Designing a minibinder for a Conexivisphaera calida CBS domain protein

The target is a CBS domain protein from Conexivisphaera calida.

Target sequence: MRVVLYAKDIMEREILFVDSGTSCSDLAKLMVSNKHGFAVVRSSKGENVGIITEWDLVSRLLAKGLDPSSTKVEDIMTTGIISVDAREELSDVADMMAKKGIRRVLVTDKGNVVGVVTCRIVLANLKSYVDSVSRDLARYGLLPF

Starting minibinder: NDEEEEEIEERIRPLARILAELSIELDIFQERANQGDFDDDDEEDAEIIRAMLELRPRAFPTVIELEELLARL

The two are predicted to dock like this:
Amino acid sequence: MRVVLYAKDIMEREILFVDSGTSCSDLAKLMVSNKHGFAVVRSSKGENVGIITEWDLVSRLLAKGLDPSSTKVEDIMTTGIISVDAREELSDVADMMAKKGIRRVLVTDKGNVVGVVTCRIVLANLKSYVDSVSRDLARYGLLPF
Amino acid sequence: NDEEEEEIEERIRPLARILAELSIELDIFQERANQGDFDDDDEEDAEIIRAMLELRPRAFPTVIELEELLARL
Repeated sequence: MRVVLYAKDIMEREILFVDSGTSCSDLAKLMVSNKHGFAVVRSSKGENVGIITEWDLVSRLLAKGLDPSSTKVEDIMTTGIISVDAREELSDVADMMAKKGIRRVLVTDKGNVVGVVTCRIVLANLKSYVDSVSRDLARYGLLPF
Repeated sequence: NDEEEEEIEERIRPLARILAELSIELDIFQERANQGDFDDDDEEDAEIIRAMLELRPRAFPTVIELEELLARL
């Protein structure tokens, strides 16, 4: 019987959320204290409205000479949320990430963000699967040269 | 039965070659990740991952098909 991996099976569950009006300096402190390199941005209405990363702080704030204490997360975030359902198959998630050129996708269950899948996570799980099948091939003497 | 087993093995061989090529690429990725050189936020690293997934559109299907064929042996 084939084992099907879903987004929920491999996702990173720990998500940092930040309000859109939060200063970039406060976001940086939150990222350090929570050991997270990205955050999901929520509006005052509680809607998920964007994503902001460490690289955004470097490239869109510091490199531009903007003041971290007076620049809001919403001013430099990537707007929009790209997500998949928790029961989406991993191979379909990987295909969508490749076709859309995105490095991470949020995972939702019943409309709530419950995790994230990154390219690193996808490839790590593919590597594990490849290793398992390679060992089976070796057992049957079917490895190629 | 020997005839069925031989047929399954002949289906496996081309997929095993694809798997071996994929395994080499994944070993390189894993070595970079272990050395701390890989970052999902790094545009170049993300593009390498995306290209590997895009250039190997049958990566997961290939592994899945191999697993199914091996289960029949």

Every structure and binding outcome described here is a computational prediction, not a measurement.

What does L19F/F38W/I49Y do to the starting design, our first parent?

Result: Predicted affinity decreases, so the parent stays. Binder Tyr49 reaches beyond target Cys119 to Gly101, Ile102 and Arg103, while Trp38 meets target Arg120 as phenylalanine did. However, Phe19 gives up target Ser134, and binder Arg17 loses target Pro144. The larger rings may disturb the fit, though none can be blamed individually.

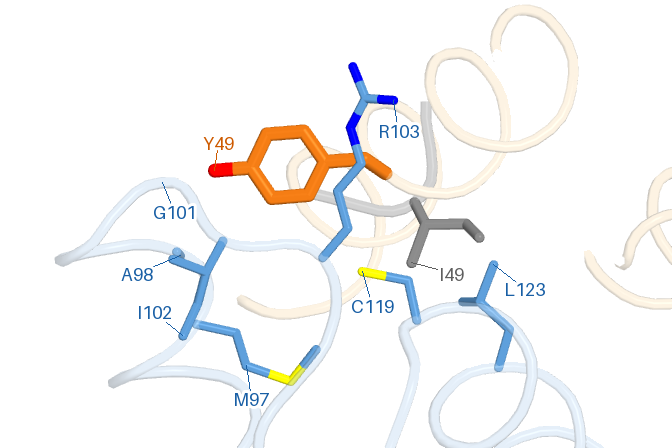
I49Y near target Gly101, Ile102, Arg103 and Cys119, with the old side chain gray, the new one orange and target residues blue. Only one of the repeated predictions is pictured each time, with dashes for its possible hydrogen bonds; the discussion ignores those that don't recur across predictions.

How does E43Y, in the binder's loop, fare?

Result: Predicted affinity is about the same, and the change is not kept. Glu43 has no stable partner, and tyrosine only grazes target Glu54 and Trp55. Meanwhile, binder Phe38 loses its contact with target Arg120.

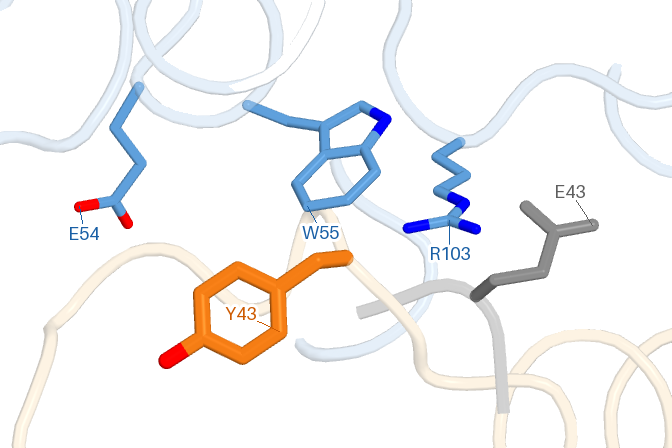
E43Y near target Glu54, Trp55 and Arg103, with the old binder overlaid on the new pose.

What about E54D/E67A, in the second helix?

Result: The pair is predicted to be tolerated, and the parent remains. Binder position 54 has no lasting contact either way. Ala67 cannot make glutamate's hydrogen bond to target Tyr129, and binder Ile64 and Glu68 stop resting against target Arg2. That hydrogen bond appears dispensable.

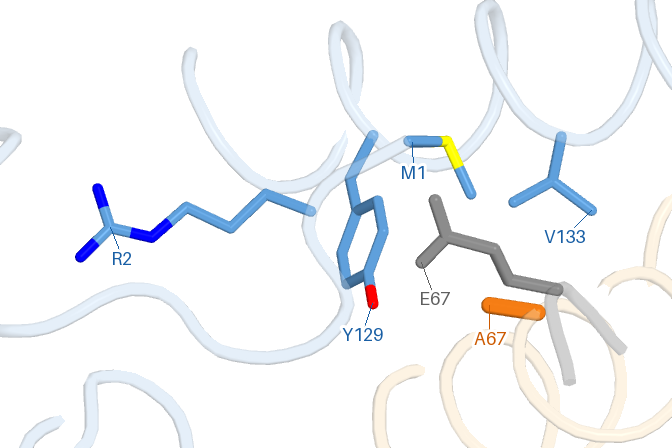
E67A beside target Met1, Arg2, Tyr129 and Val133.

How does the complex respond to R13I/L22F?

Result: This candidate is predicted to be severely damaging and is dropped. In the parent, Arg13 only brushes target Leu142 and Leu22 has no consistent partner. The candidate cannot be placed reliably on the target, so contacts do not explain the loss.

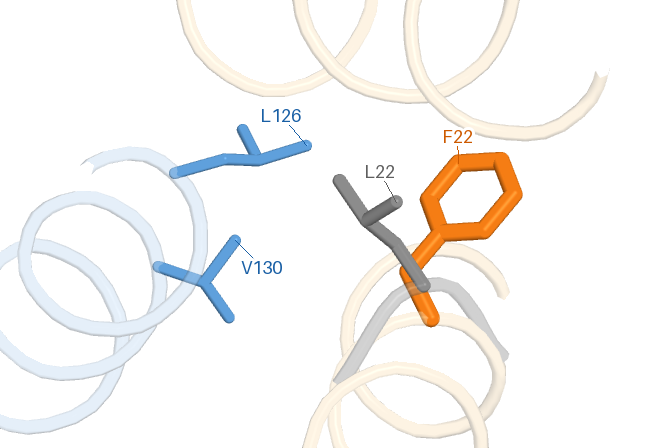
L22F with target Leu126 and Val130.

What happens with R56L alone?

Result: The change is predicted to stabilize the complex, and this candidate becomes the parent. Arg56 has no settled contact, whereas Leu56 nestles against target Val122, Leu123 and Leu126. Binder Leu53 also gains target Cys119. Leucine probably suits this nonpolar helix face because it covers the surface without burying a charge.

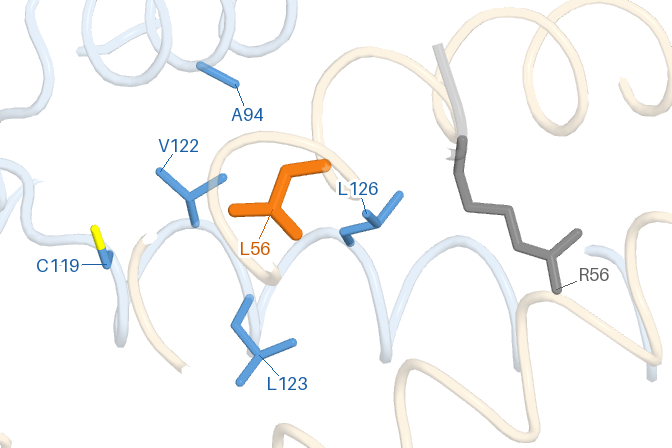
R56L near target Val122, Leu123 and Leu126, with the old binder overlaid on the new pose.

Does L19F/L70V make a difference?

Result: The modelled interaction gets weaker, and neither change is kept. Phe19 adds target Ser134 and Leu137, and Val70 adds target Asp136, but binder Ala16, Ala59 and Leu66 lose hydrophobic contacts. Both candidates with Phe19 have lost contacts elsewhere, hinting that the ring is too bulky, although each carries other changes.

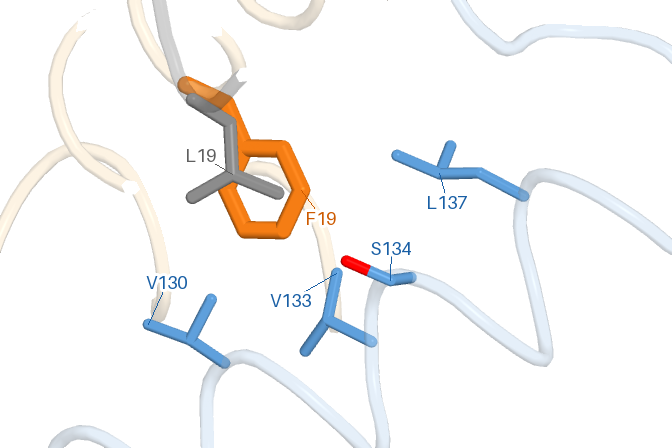
L19F among target Val130, Val133, Ser134 and Leu137.

What does the charge reversal E9R do?

Result: Predicted affinity hardly moves, so Glu9 stays. Arginine keeps the contact with target Leu142 and adds a hydrogen bond to the backbone of target Tyr140, while binder Leu56 loses target Leu123. The gain and loss may cancel.

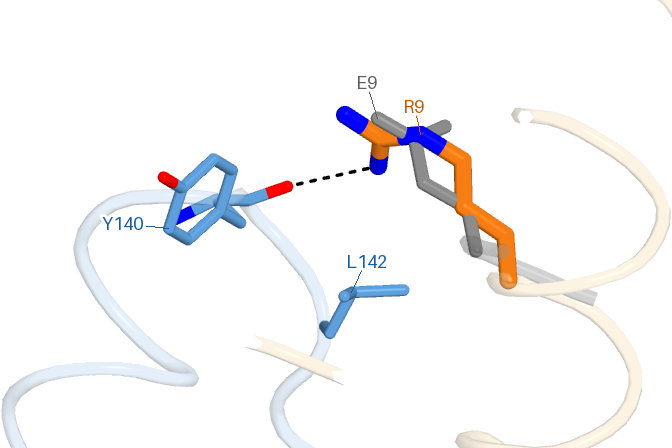
E9R beside target Tyr140 and Leu142.

Where does L22Q/D40P lead?

Result: Predicted affinity increases, and both changes carry forward. Position 22 still has no regular partner, and Pro40 trades aspartate's salt bridge with target Arg103 for a glancing touch. Binder Gln30 gains target Lys127, but Leu53 and Leu66 lose contacts, and Asp37 approaches the like charge of target Glu54. The contacts offer no clear explanation. Proline may stiffen the loop, or glutamine may suit a solvent-facing site.

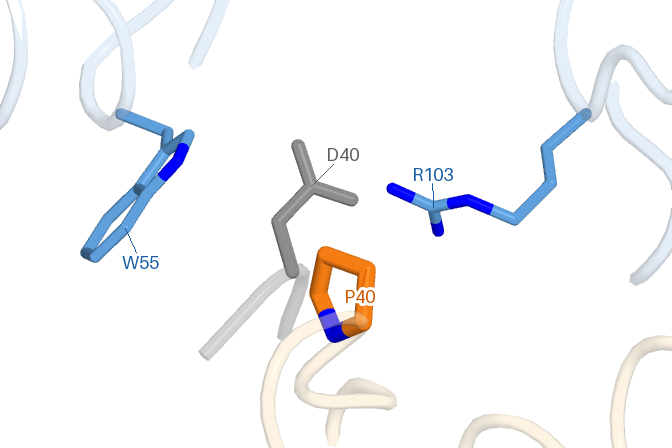
D40P near target Trp55 and Arg103.

How does L26I/E67H compare with this parent?

Result: The modelled interaction is about as strong, and the parent stands. Ile26 keeps target Leu126 but exchanges Leu123 and Val130 for Lys127. His67 lies against target Tyr129 and hydrogen bonds to it just as glutamate does, suggesting that a negative charge is unnecessary here.

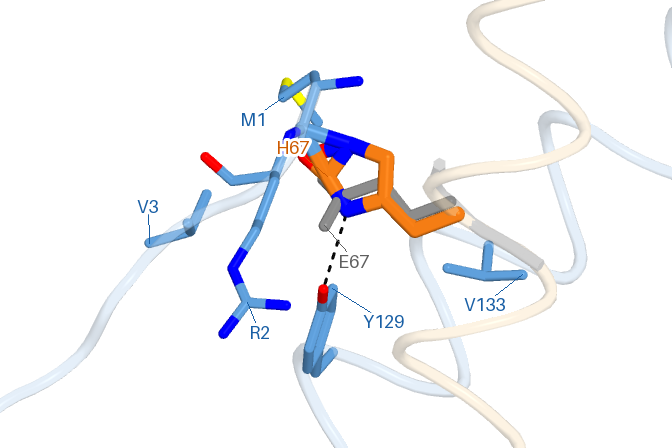
E67H with target Arg2, Tyr129 and Val133.

What follows from R13H/V63P?

Result: Predicted affinity is far lower, and the candidate is set aside. The parent's Val63 sits against target Tyr129, Val130 and Val133, while the candidate has no dependable bound arrangement. Proline lacks the backbone hydrogen that a helix needs and could distort this segment. Still, binder Arg13, despite only skimming target Leu142, has now been replaced in two large setbacks and may matter too.

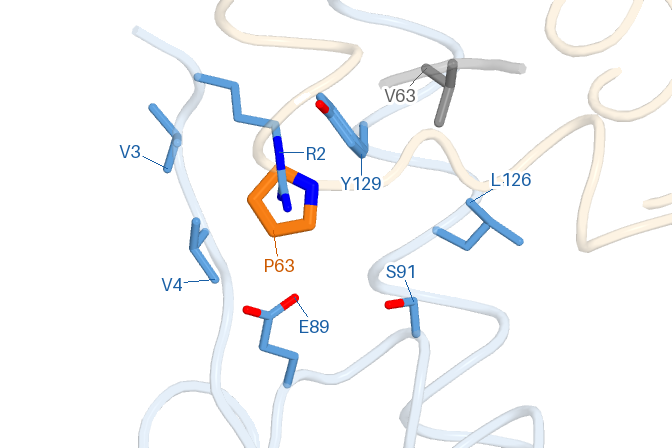
V63P near target Leu126 and Tyr129, with the candidate overlaid on the parent's pose.

What is the effect of D42R/P57A/A59T?

Result: Together they are predicted to be advantageous, giving a new parent. Arg42 reaches target Trp55, where aspartate had no partner. Ala57 touches target Asp95 and Ala98 more lightly than proline did, and Thr59 retains target Leu126. Binder Leu53 regains target Ala98, and Asp37 is no longer close to target Glu54. Removing a helical proline or easing that repulsion could help, but the effects cannot be separated.

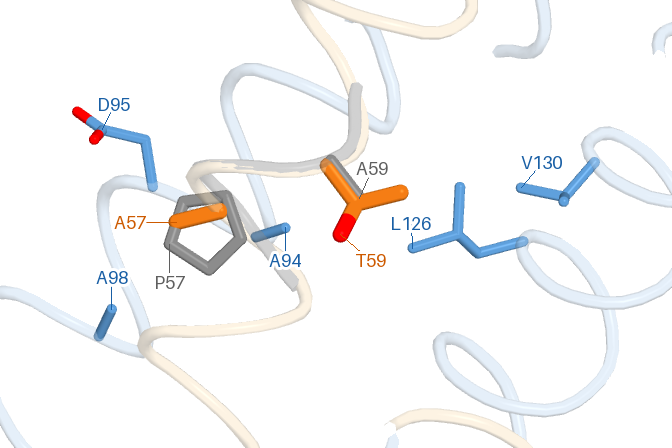
P57A/A59T near target Ala94, Asp95, Ala98 and Leu126.

And what of A33I/E44S?

Result: The modelled interaction gets stronger, and both changes join the parent. Ala33 grazes target Arg120, and isoleucine extends that light touch to Leu123. Position 44 has no stable contact before or after. Binder Met52 gains target Leu123 while Leu26 loses target Lys127, so better coverage of Leu123 is a possible explanation.

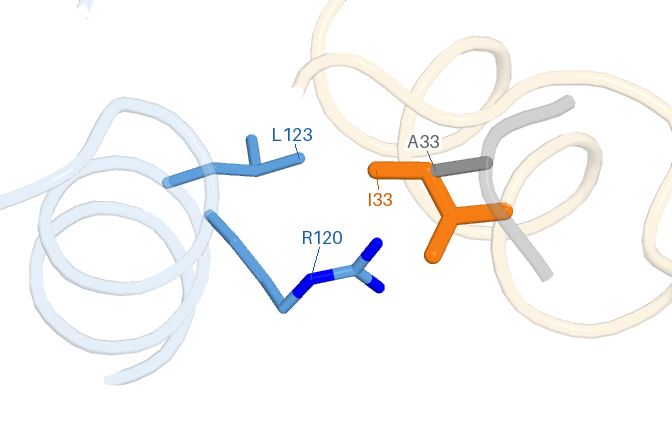
A33I beside target Arg120 and Leu123, with the old binder overlaid on the new pose.

How does M52K/L56K/L70F fare?

Result: It is predicted to destabilize the complex greatly and is discarded. In the parent, Met52 and Leu56 cover target Cys119, Val122, Leu123 and Leu126, and Leu70 meets target Leu137 and Tyr140. No trustworthy placement emerges for the candidate. Burying lysines on a nonpolar patch is probably costly, consistent with leucine outperforming arginine at 56, though Phe70 may contribute.

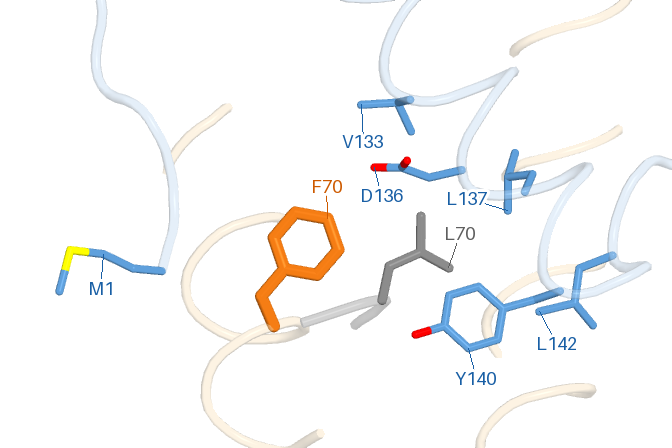
L70F near target Asp136, Leu137 and Tyr140, with the candidate overlaid on the parent's pose.

What comes of N1S/P40I/M52L?

Result: The changes are predicted to be tolerated, with no clear gain, and are not adopted. Binder position 1 remains without a partner. Ile40 preserves the backbone hydrogen bond to target Arg103 and adds Cys119, while Leu52 loses target Leu123. Binder Asp39 also loses its salt bridge to target Arg120.

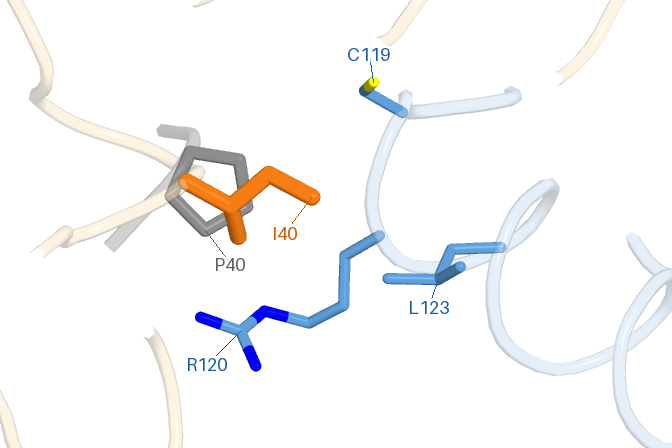
P40I with target Cys119, Arg120 and Leu123.

What does R17Y/F60N/E67D do?

Result: Predicted affinity decreases sharply, so the parent is retained. Phe60 spans target Leu90, Ser91, Ala94, Val122 and Leu126, of which the smaller, polar asparagine keeps only Ser91 and Leu126. Asp67 still bonds to target Tyr129 but sits near the negative Asp136, and Tyr17 keeps target Pro144. Lost hydrophobic burial is a plausible cause, perhaps compounded by charge repulsion.

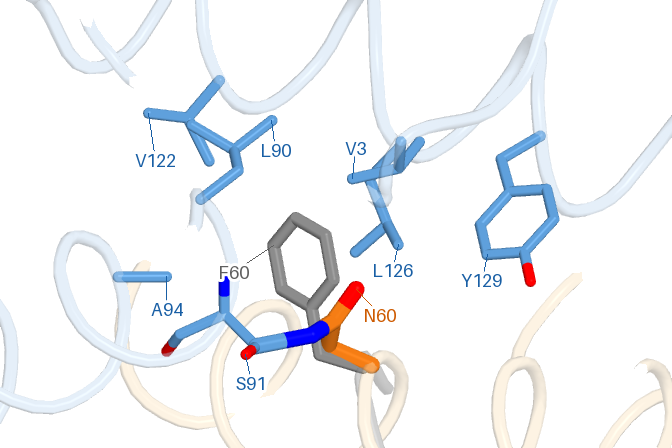
F60N among target Leu90, Ser91, Ala94, Val122 and Leu126.

How about E43W/L66F?

Result: This pair is predicted to be very damaging and is not carried forward. Trp43 meets target Trp55 but loses the backbone hydrogen bond to Arg103, which binder Arg42 picks up. Phe66 keeps target Leu137 and adds Asp136. Binder Glu9 and Ile12 lose target Leu142, and Arg17 loses target Pro144, suggesting that added bulk displaces the first helix.

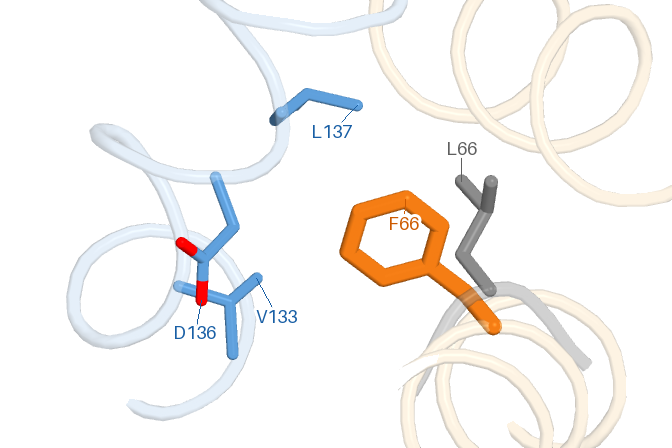
L66F beside target Val133, Asp136 and Leu137.

What happens with S23A?

Result: Predicted affinity is essentially unchanged, and Ser23 stays. Both side chains make only faint contact with target Val130, so the hydroxyl seems to matter little.

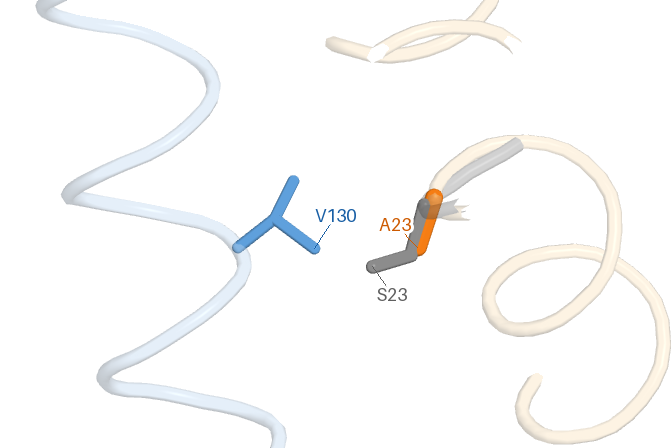
S23A next to target Val130.

The best design overall carries L22Q/A33I/D40P/D42R/E44S/R56L/P57A/A59T. Its predicted affinity is far higher than that of the starting design, and its interface is modelled with confidence.

Final sequence: NDEEEEEIEERIRPLARILAEQSIELDIFQERINQGDFDPDRESDAEIIRAMLELLARTFPTVIELEELLARL

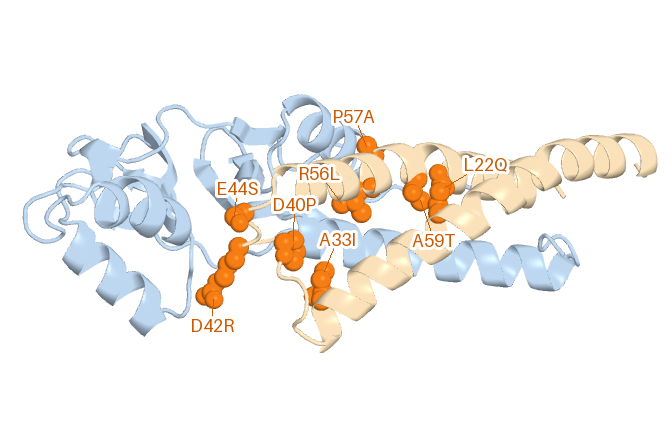
The final complex, with the target pale blue, the binder pale orange and side chains that differ from the start as orange spheres.

For this target, the predictions favor a hydrophobic binder face along the helical surface from Cys119 to Tyr140. The clearest evidence is for leucine at binder position 56, against target Val122, Leu123 and Leu126. Binder Leu26, Met52, Leu53 and the aromatic Phe60 extend that patch. Further along, the aliphatic Leu19, Val63, Leu66 and Leu70 cover the target from Tyr129 to Tyr140.

Polar contacts line the edges. Binder Asp27 pairs with target Lys127, Glu68 with target Arg2, Asp39 and Asp41 with target Arg120, and Arg42 with target Glu54, while the loop backbone hydrogen bonds to target Arg103 and Arg104. Binder positions 9 and 23 tolerate the alternatives tried, and 67 accepts alanine or histidine.

The predictions argue against positive charges at binder positions 52 and 56, a small polar residue at 60, proline within the second helix, and larger rings at 19 and 66. They also suggest care in replacing Arg13. Most of these warnings are inferred from combined changes, but together they favor snug nonpolar side chains that leave the neighboring contacts intact.